The target was emfourin, a bacterial protealysin inhibitor, with the sequence: MELTISVVRSGGIAGMRTAWDVHLDDSADDAESWRSLIEDCPWDAAPDVAKPDRFVYRITVNDRTVTVPESAIGPWRALTDRVRDAAERAGGPAR

The starting binder was a nanobody, numbered here sequentially along its chain: QVQLVESGGGLVQAGDSLRLSCAASGRTSSTRTMAWFRQAPGKEREFVAAIGGVTEYTYYADSVRGRFTISKDNAKNTVNLRMNSLKSEDTAIYYCAAKRRGEGSDIYTSSGYAYWGQGTQVTVSS

Modelled complex:
Amino acid sequence: MELTISVVRSGGIAGMRTAWDVHLDDSADDAESWRSLIEDCPWDAAPDVAKPDRFVYRITVNDRTVTVPESAIGPWRALTDRVRDAAERAGGPAR
Amino acid sequence: QVQLVESGGGLVQAGDSLRLSCAASGRTSSTRTMAWFRQAPGKEREFVAAIGGVTEYTYYADSVRGRFTISKDNAKNTVNLRMNSLKSEDTAIYYCAAKRRGEGSDIYTSSGYAYWGQGTQVTVSS
């Protein structure tokens, strides 16, 4: 099963928007590591409140989406950091 | 197959501290989030605390936040619950639970957990 992971950060000064995307197929060496991390996130416990003037994160894995205000990003930080790191390395040297 | 064994329960006085441990054995690579639940007589089993297996993020019931601390020792495959400032309403059987790989993401309800220990009694006298 392929994994498509998108993290979109919106808000802050002037309503900025930044997006990071990762795509993995079944043959990826680290696919299980990604799935373990995704499973560990609290997809069923949506945060109650977004605060004004804060970043909001829209996190999508395949066709499942959650919107998380930055104040509640803690349980999601490992995933969003890994997506950002992987997306930023896509045009650079392989690790 | 994973086995969970709790230890550290006992009889203490209100205001005391106690540390529970949960040792995991067997195919521990197949486990994810681990949690503590508790059940007082005549009450439903309720969530106490959880720690993510990969993220290591900690979750707490409101009734224990600031008093209880969950932690994990990956080298020993143990999860610990340090309970400070114990109250009589903390009296319960405490259960260790673990999610199976591929299970849903429900942290807070007992149906989200595949593996369970036998429980350890904590009794807080006033």
């Amino acid at each position: 099963m392929e994994l498509t992971i998108s993290v979109v950060r919106s808000g802050g000064i002037a309503g900025m928007r930044t997006a990071w995307d990762v795509h993995l197929d079944d043959s990826a060496d680290d696919a299980e590591s990604w799935r373990s991390l995704i499973e560990d996130c609290p997809w069923d416990a949506a945060p109650d409140v977004a605060k004004p003037d804060r970043f909001v994160y829209r996190i999508t894995v395949n066709d499942r989406t959650v919107t998380v205000p930055e104040s509640a990003i803690g349980p999601w930080r490992a995933l969003t950091d890994r997506v950002r790191d992987a997306a930023e390395r896509a045009g650079g040297p392989a690790r | 197959q994973v086995q969970l064994v709790e230890s550290g329960g006992g009889l203490v006085q209100a205001g005391d501290s106690l540390r529970l441990s949960c040792a995991a054995s067997g195919r521990t690579s197949s486990t994810r989030t681990m949690a503590w639940f508790r059940q007082a007589p005549g009450k439903e089993r309720e969530f106490v605390a959880a720690i993510g297996g990969v993220t290591e993020y900690t979750y707490y019931a409101d009734s224990v936040r600031g008093r209880f601390t969950i932690s994990k020792d990956n080298a020993k495959n143990t999860v610990n619950l340090r309970m400070n400032s114990l109250k009589s309403e903390d009296t319960a059987i405490y259960y260790c639970a673990a999610k199976r790989r591929g299970e849903g993401s429900d942290i807070y309800t007992s149906s989200g957990y595949a593996y369970w220990g036998q429980g350890t009694q904590v009794t807080v006298s006033s």

All structures and effects on binding described here were computed, and none was measured.

In the presence of histidine in place of Gly53 and asparagine in place of Tyr59, both in the binder's CDR2, predicted binding appeared greatly diminished. In the starting design, which remained the reference, the backbone of Gly53 hydrogen-bonded to the target's Asp40, and Tyr59 rested against the target's Pro75. The variant could not be placed reliably on the target. Crowding by histidine or loss of the aromatic ring could have been responsible.

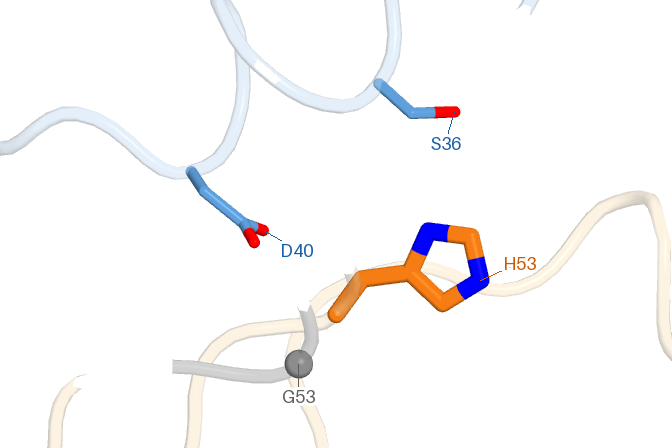
Histidine in place of Gly53 near the target's Ser36 and Asp40, with the old side chain gray, the new one orange and target residues blue. Each close-up shows one of several predicted models, with close polar atoms joined by dashes; only those that persist from model to model count as bonds in the text.

Predicted binding after two CDR3 edits, asparagine in place of Arg101 and leucine in place of Ile107, was reduced. Arg101 had formed a salt bridge with the target's Glu32, whereas Ile107 had no consistent partner. Loss of the charge pair was the likelier cause, although the edits were not separated and the model settled on no clear complex.

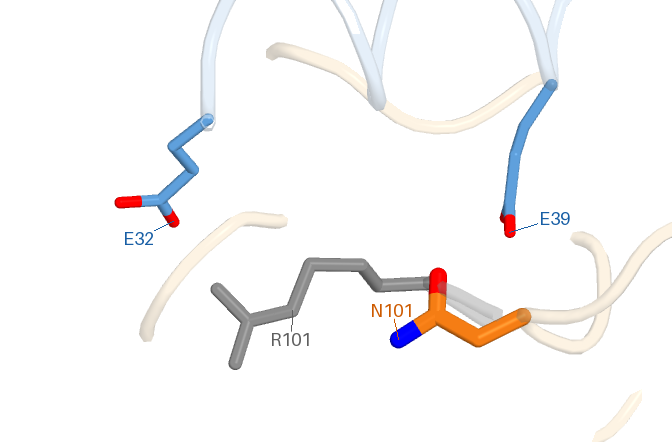
Asparagine in place of Arg101, with the target's Glu32 and Glu39.

The binder bearing valine in place of Thr33, aspartate in place of Gly52, phenylalanine in place of Thr55 and leucine in place of Gly102 was predicted to hold the target far less well than the reference. Both threonines had hydrogen-bonded to the target's Asp40, and the Gly102 backbone to its Glu39. No dependable arrangement emerged. Removing hydroxyl groups while adding a negative charge nearby probably suited Asp40 poorly.

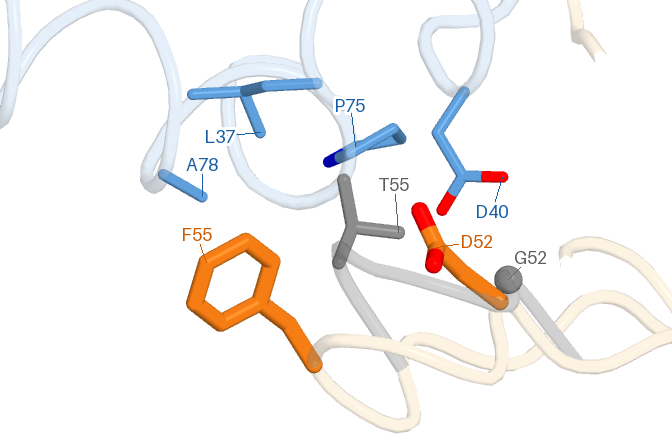
Phenylalanine in place of Thr55 and aspartate in place of Gly52, overlaid on the earlier pose with the target's Leu37, Asp40, Pro75 and Ala78.

With lysine in place of Arg32, proline in place of Gly53, phenylalanine in place of Tyr57 and tyrosine in place of Glu103, computed binding weakened sharply. Arg32, in CDR1, had engaged the target's Ser36 and Glu39, Tyr57 had lain against its Gly74 and Pro75, and Glu103 had only grazed it. The variant's placement was uncertain. Proline lacks a backbone NH and so may have broken the bond from position 53 to the target's Asp40.

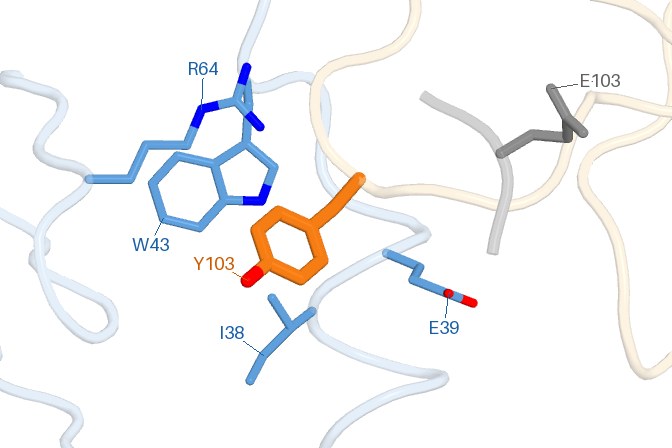
Tyrosine in place of Glu103, overlaid on the earlier pose with the target's Ile38, Glu39, Trp43 and Arg64.

Applied together, valine in place of Gly52, serine in place of Tyr57, alanine in place of Gly102 and tryptophan in place of Tyr108 were predicted to be highly detrimental. Tyr108 had made no lasting contact, but both glycines lay beside the target's acidic Glu39 and Asp40, where room may have been limited. Serine also lacked the ring that had covered the target's Pro75. With no credible complex, these explanations could not be distinguished.

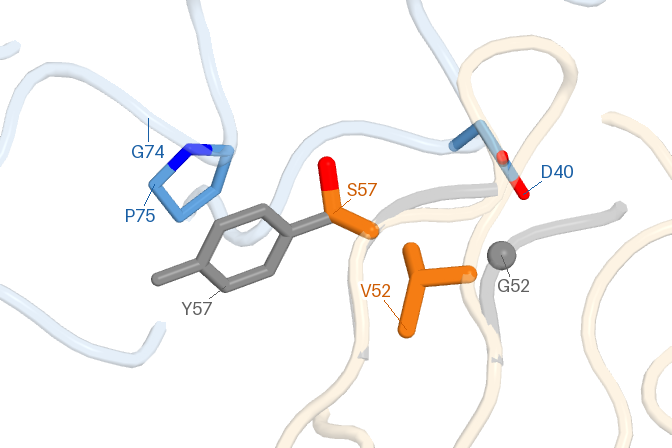
Serine in place of Tyr57 and valine in place of Gly52, overlaid on the earlier pose with the target's Asp40, Gly74 and Pro75.

In the presence of phenylalanine in place of Tyr57, glutamate in place of Tyr59, tryptophan in place of Gly102 and threonine in place of Ser105, modelled binding fell steeply. Ser105 had touched the target's Pro42 and hydrogen-bonded to its Asp44. The variant found no well-defined position. Glutamate near an acidic surface and tryptophan at a close backbone contact were more suspect than the two conservative edits.

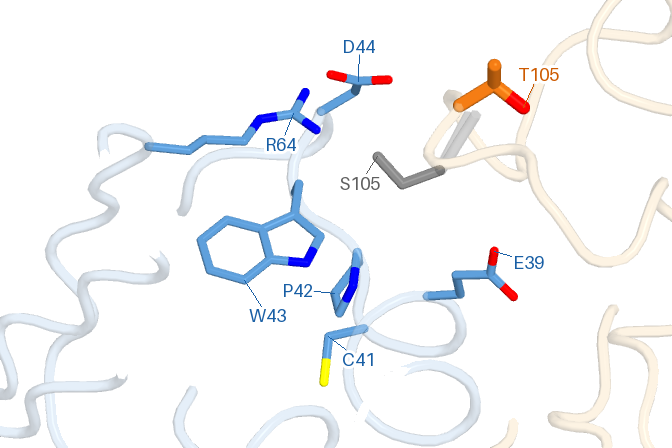
Threonine in place of Ser105, overlaid on the earlier pose with the target's Glu39, Pro42, Trp43 and Asp44.

Predicted binding after the introduction of leucine in place of Tyr59 and arginine in place of Ile107 was much reduced, and the complex was left unresolved. Of the original residues, only Tyr59 had a steady contact, with the target's Pro75. Flat aromatic rings pack well against proline, and branched leucine may have been a poor substitute, though arginine could also have contributed.

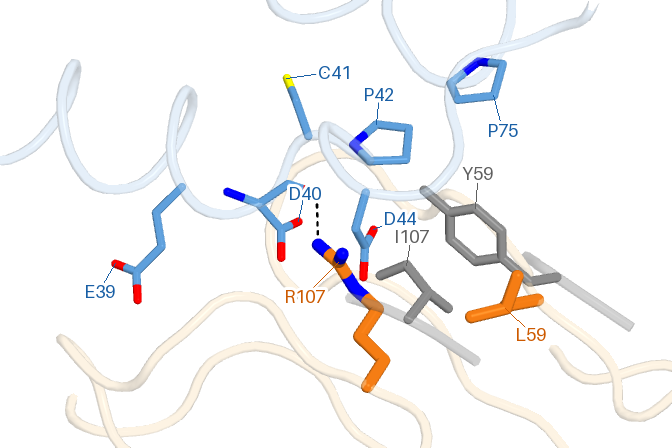
Arginine in place of Ile107 and leucine in place of Tyr59, with the target's Asp40, Pro42, Asp44 and Pro75.

The binder bearing glutamate in place of Asp106 was expected to bind about as well as the reference. Aspartate had no regular partner, and the longer glutamate merely brushed the target's Asp44. The edit preserved the charge, added no useful contact and was not kept.

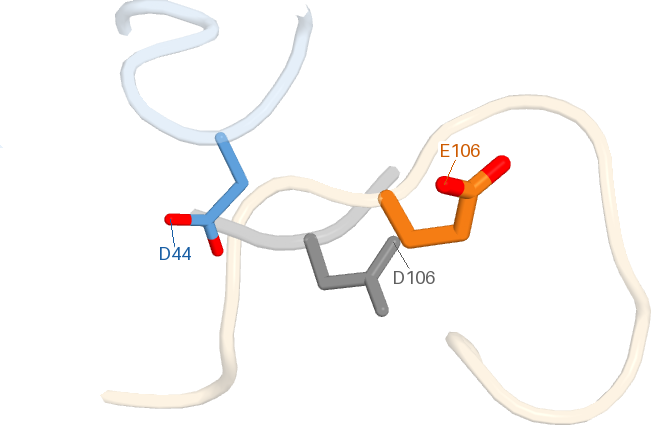
Glutamate in place of Asp106, with the target's Asp44.

With lysine in place of Glu103, predicted binding held steady. Both side chains only skimmed the target's Glu39, so reversing the charge produced no salt bridge. The Gly102 backbone bond to the target's Glu39 and a bond from Ser105 to its Asp44 disappeared without evident net cost. The starting design remained the reference.

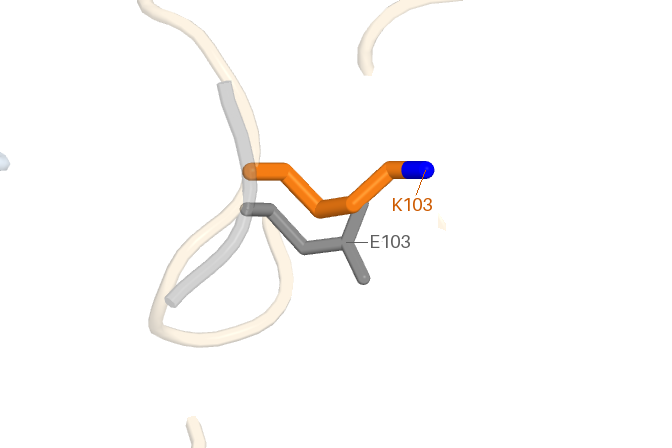
Lysine in place of Glu103, with no target residue near enough to be drawn.

Applied alone, valine in place of Tyr57 was predicted to be detrimental. Tyrosine had covered the target's Gly74 and Pro75, and without it no trustworthy complex was obtained. Valine was probably too short to span this patch, suggesting that hydrophobic character alone was insufficient.

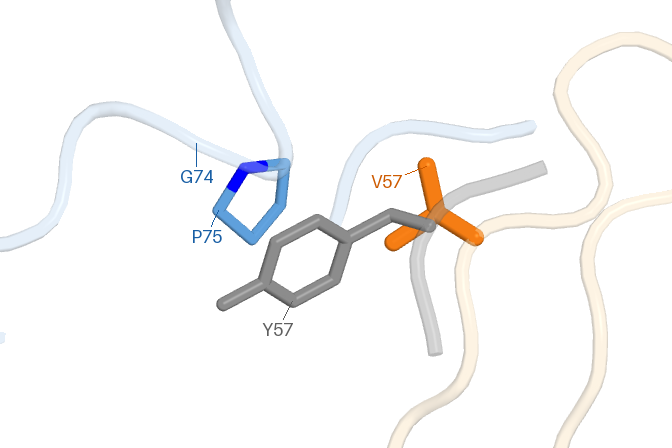
Valine in place of Tyr57, with the target's Gly74 and Pro75.

In the presence of tyrosine in place of Gly104 and phenylalanine in place of Tyr108, predicted binding appeared enhanced, and this variant became the reference. Neither CDR3 position had previously held the target consistently. Tyr104 now lay against the target's Val61 and Arg64 and hydrogen-bonded to the backbone of its Val61 and Asp63. Phe108 covered the target's Pro42, Asp44 and Ala45, with a backbone bond to Asp44.

The binder also shifted: Tyr59 reached the target's Pro42 and Asp40 backbone, and Arg101 paired with its Glu39, while Ser105 left Pro42. The broader interface probably explained the gain, which could not be assigned to either edit alone.

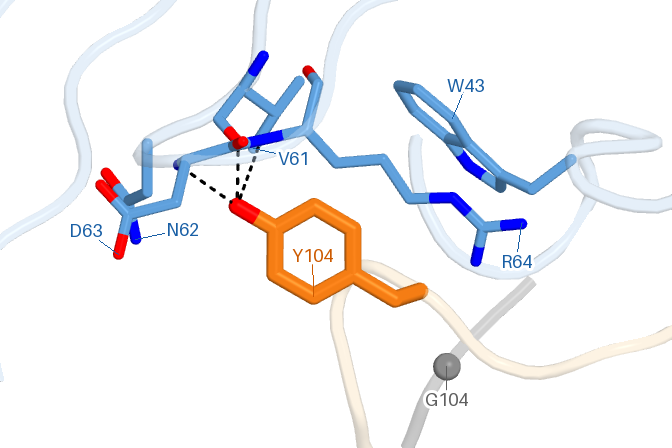
Tyrosine in place of Gly104, with the old binder overlaid on the new pose beside the target's Trp43, Val61, Asp63 and Arg64.

Computed binding after the introduction of asparagine in place of Thr33, leucine in place of Gly52, lysine in place of Tyr59 and phenylalanine in place of Thr109 was greatly reduced. Gly52 and Thr109 had made only glancing contacts, while Thr33 had bonded to the target's Asp40. Tyr59 had joined that residue's backbone to the target's Pro42 and Pro75, a role lysine seemed unlikely to fill. The variant's orientation remained undetermined.

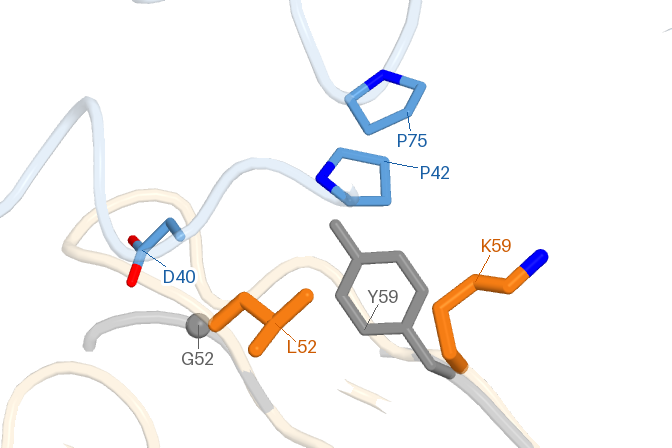
Lysine in place of Tyr59 and leucine in place of Gly52, overlaid on the earlier pose with the target's Asp40, Pro42 and Pro75.

The binder bearing leucine in place of Glu103 was predicted to hold the target far better than the reference, and replaced it. In the shifted complex, glutamate had formed a salt bridge with the target's Arg35 but also pressed against its nonpolar Leu3 and Ile38. Leucine packed against all of these and the target's Met1, keeping the backbone bond to its Trp43. Filling this largely hydrophobic site without burying a charge apparently outweighed the lost salt bridge.

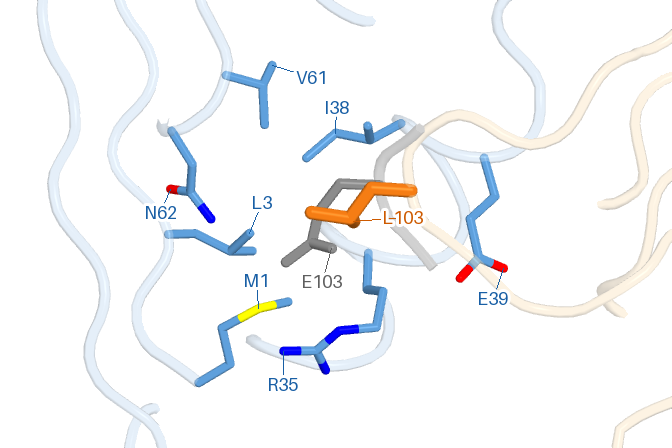
Leucine in place of Glu103, with the target's Met1, Leu3, Arg35 and Ile38.

With leucine in place of Thr31 in CDR1, modelled binding weakened. Threonine had lightly touched the target's Ser36 and Asp40, whereas leucine found no stable partner. Arg32 gained salt bridges to the target's Glu32 and Glu39, but Lys99 and Arg101 lost their bonds to Glu39, and Leu103 left the target's Arg35. The cost may therefore have been indirect.

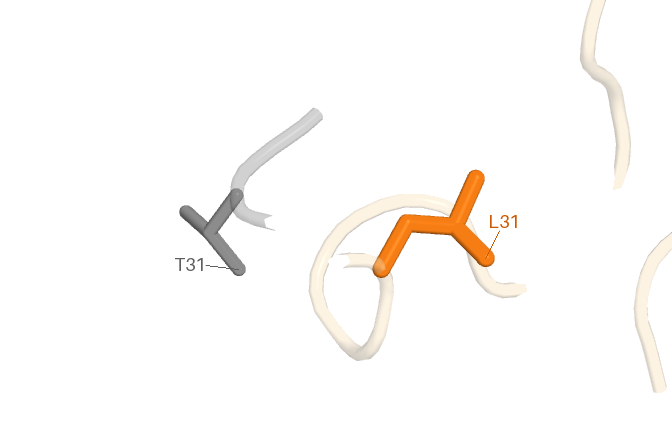
Leucine in place of Thr31, with the old binder overlaid on the new pose and no target residue near enough to be drawn.

Applied together, leucine in place of Thr33, asparagine in place of Gly53, and serine in place of both Gly102 and Tyr104 were predicted to be strongly detrimental. Positions 53 and 102 kept their backbone bonds, but Leu33 only leaned on the target's Asp40, where threonine had hydrogen-bonded. Ser104 bonded to the target's Arg64 without reproducing tyrosine's packing on its Trp43, Val61 and Arg64. Arg32 again engaged the target's Glu39 as Lys99 and Arg101 released it. Loss of the ring was a plausible, unisolated cause.

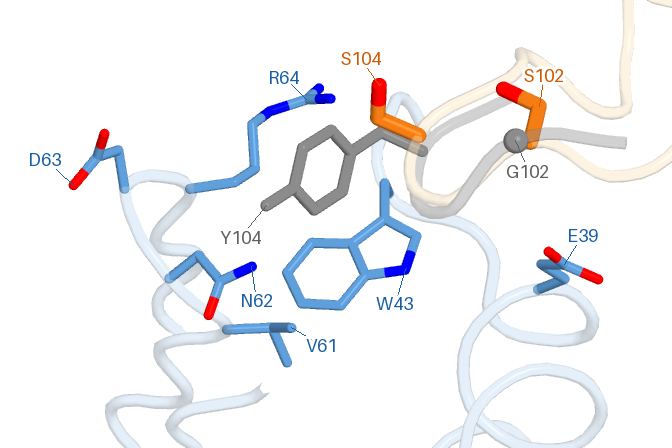
Serine in place of Tyr104 and of Gly102, with the target's Glu39, Trp43, Val61 and Arg64.

In the presence of asparagine in place of Thr33, proline in place of both Thr58 and Lys99, and leucine in place of Asp106, predicted binding appeared enhanced, giving a new reference. Asn33 exchanged threonine's bond to the target's Asp40 for one to its Glu39 backbone, which Lys99 had formerly bound. Neither proline made steady contact. Leu106 still packed on the target's Asp44, but without aspartate's like charge. Ser105 gained bonds to the target's Glu39 and Trp43 backbone, and Thr109 a backbone bond to its Asp44. Relief of repulsion and stiffer loops may both have helped.

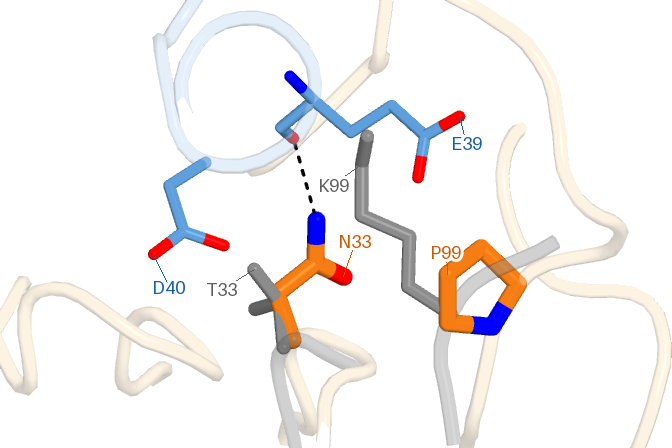
Asparagine in place of Thr33 and proline in place of Lys99, with the target's Glu39 and Asp40.

Predicted binding after the introduction of aspartate in place of Tyr59 and isoleucine in place of Thr109 was severely reduced, with no reliable complex. Aspartate put a negative charge where tyrosine had bonded to the target's Asp40 backbone and covered its Pro42 and Pro75. Isoleucine lacked the hydroxyl with which Thr109 had bonded to the target's Asp44. Either could have mattered.

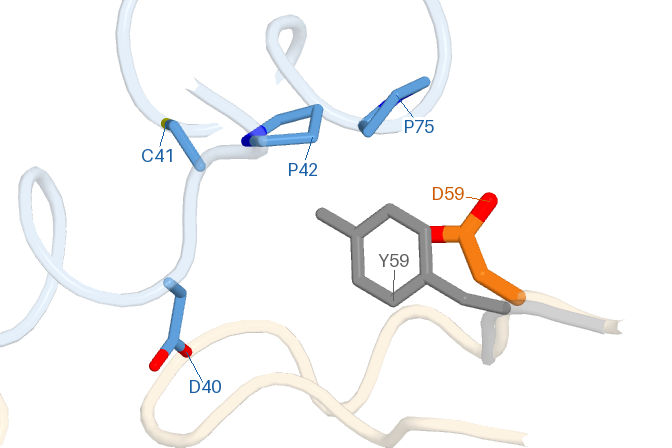
Aspartate in place of Tyr59, overlaid on the earlier pose with the target's Asp40, Pro42 and Pro75.

The binder bearing threonine in place of Val54 and leucine in place of Tyr59 was predicted to bind far less well than the reference, and could not be positioned with certainty. Val54 had packed on the target's Ser36 and Leu37, where threonine, though similar in shape, would introduce a polar group. Leucine offered neither the ring nor the hydroxyl of Tyr59.

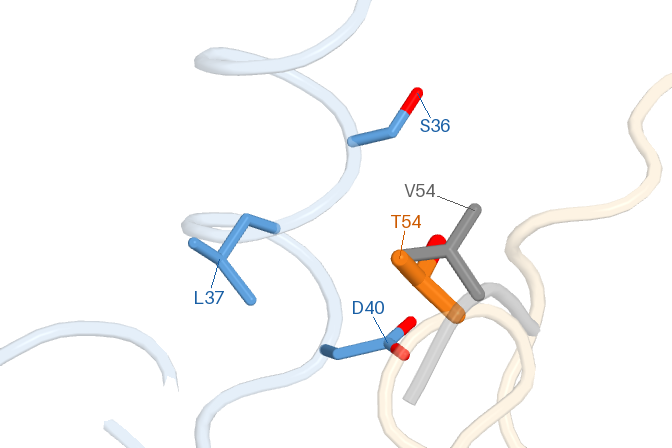
Threonine in place of Val54, with the target's Ser36, Leu37 and Asp40.

The best design overall carried Asn33, Pro58, Pro99, Leu103, Tyr104, Leu106 and Phe108, and was predicted, with a well-defined interface, to bind far better than the starting nanobody. Its sequence was: QVQLVESGGGLVQAGDSLRLSCAASGRTSSTRNMAWFRQAPGKEREFVAAIGGVTEYPYYADSVRGRFTISKDNAKNTVNLRMNSLKSEDTAIYYCAAPRRGLYSLIFTSSGYAYWGQGTQVTVSS

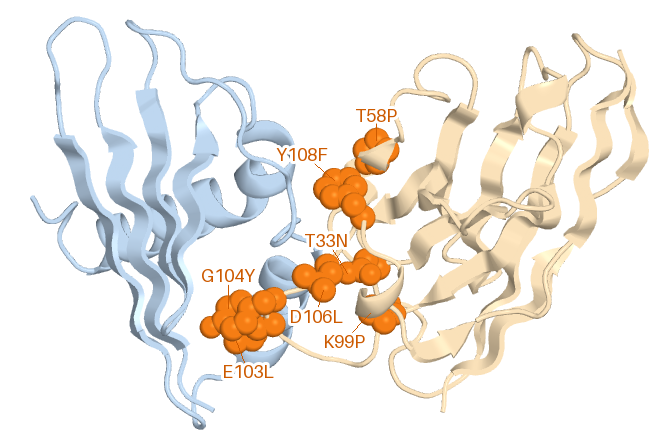
The final complex, with the target pale blue, the binder pale orange and side chains differing from the start as orange spheres.

The predictions favored a binder that hydrogen-bonded along the target's acidic stretch and packed on the surrounding nonpolar patches. The target's Asp40 was held by the backbone of binder residues 53 to 55 and the Thr55 hydroxyl, its Glu39 by Asn33, Gly102 and Ser105, and its Asp44 by the backbone of residues 107 to 109 and the Thr109 hydroxyl. Arg101 supplied positive charge to the target's Glu32 and Glu39.

The clearest preference was for an aliphatic side chain at binder position 103, against the target's Leu3 and Ile38. Aromatic rings were favored at 57 over the target's Gly74 and Pro75, at 104 against its Trp43, Val61 and Arg64, and at 108 over its Pro42 and Ala45. Tyr59 appeared worth keeping, since every variant replacing it fared much worse, although always alongside other edits. With the same caveat, the predictions argued against enlarging binder glycines 52, 53 and 102, making Val54 polar, or placing negative charge close to the target's Asp40 and Asp44.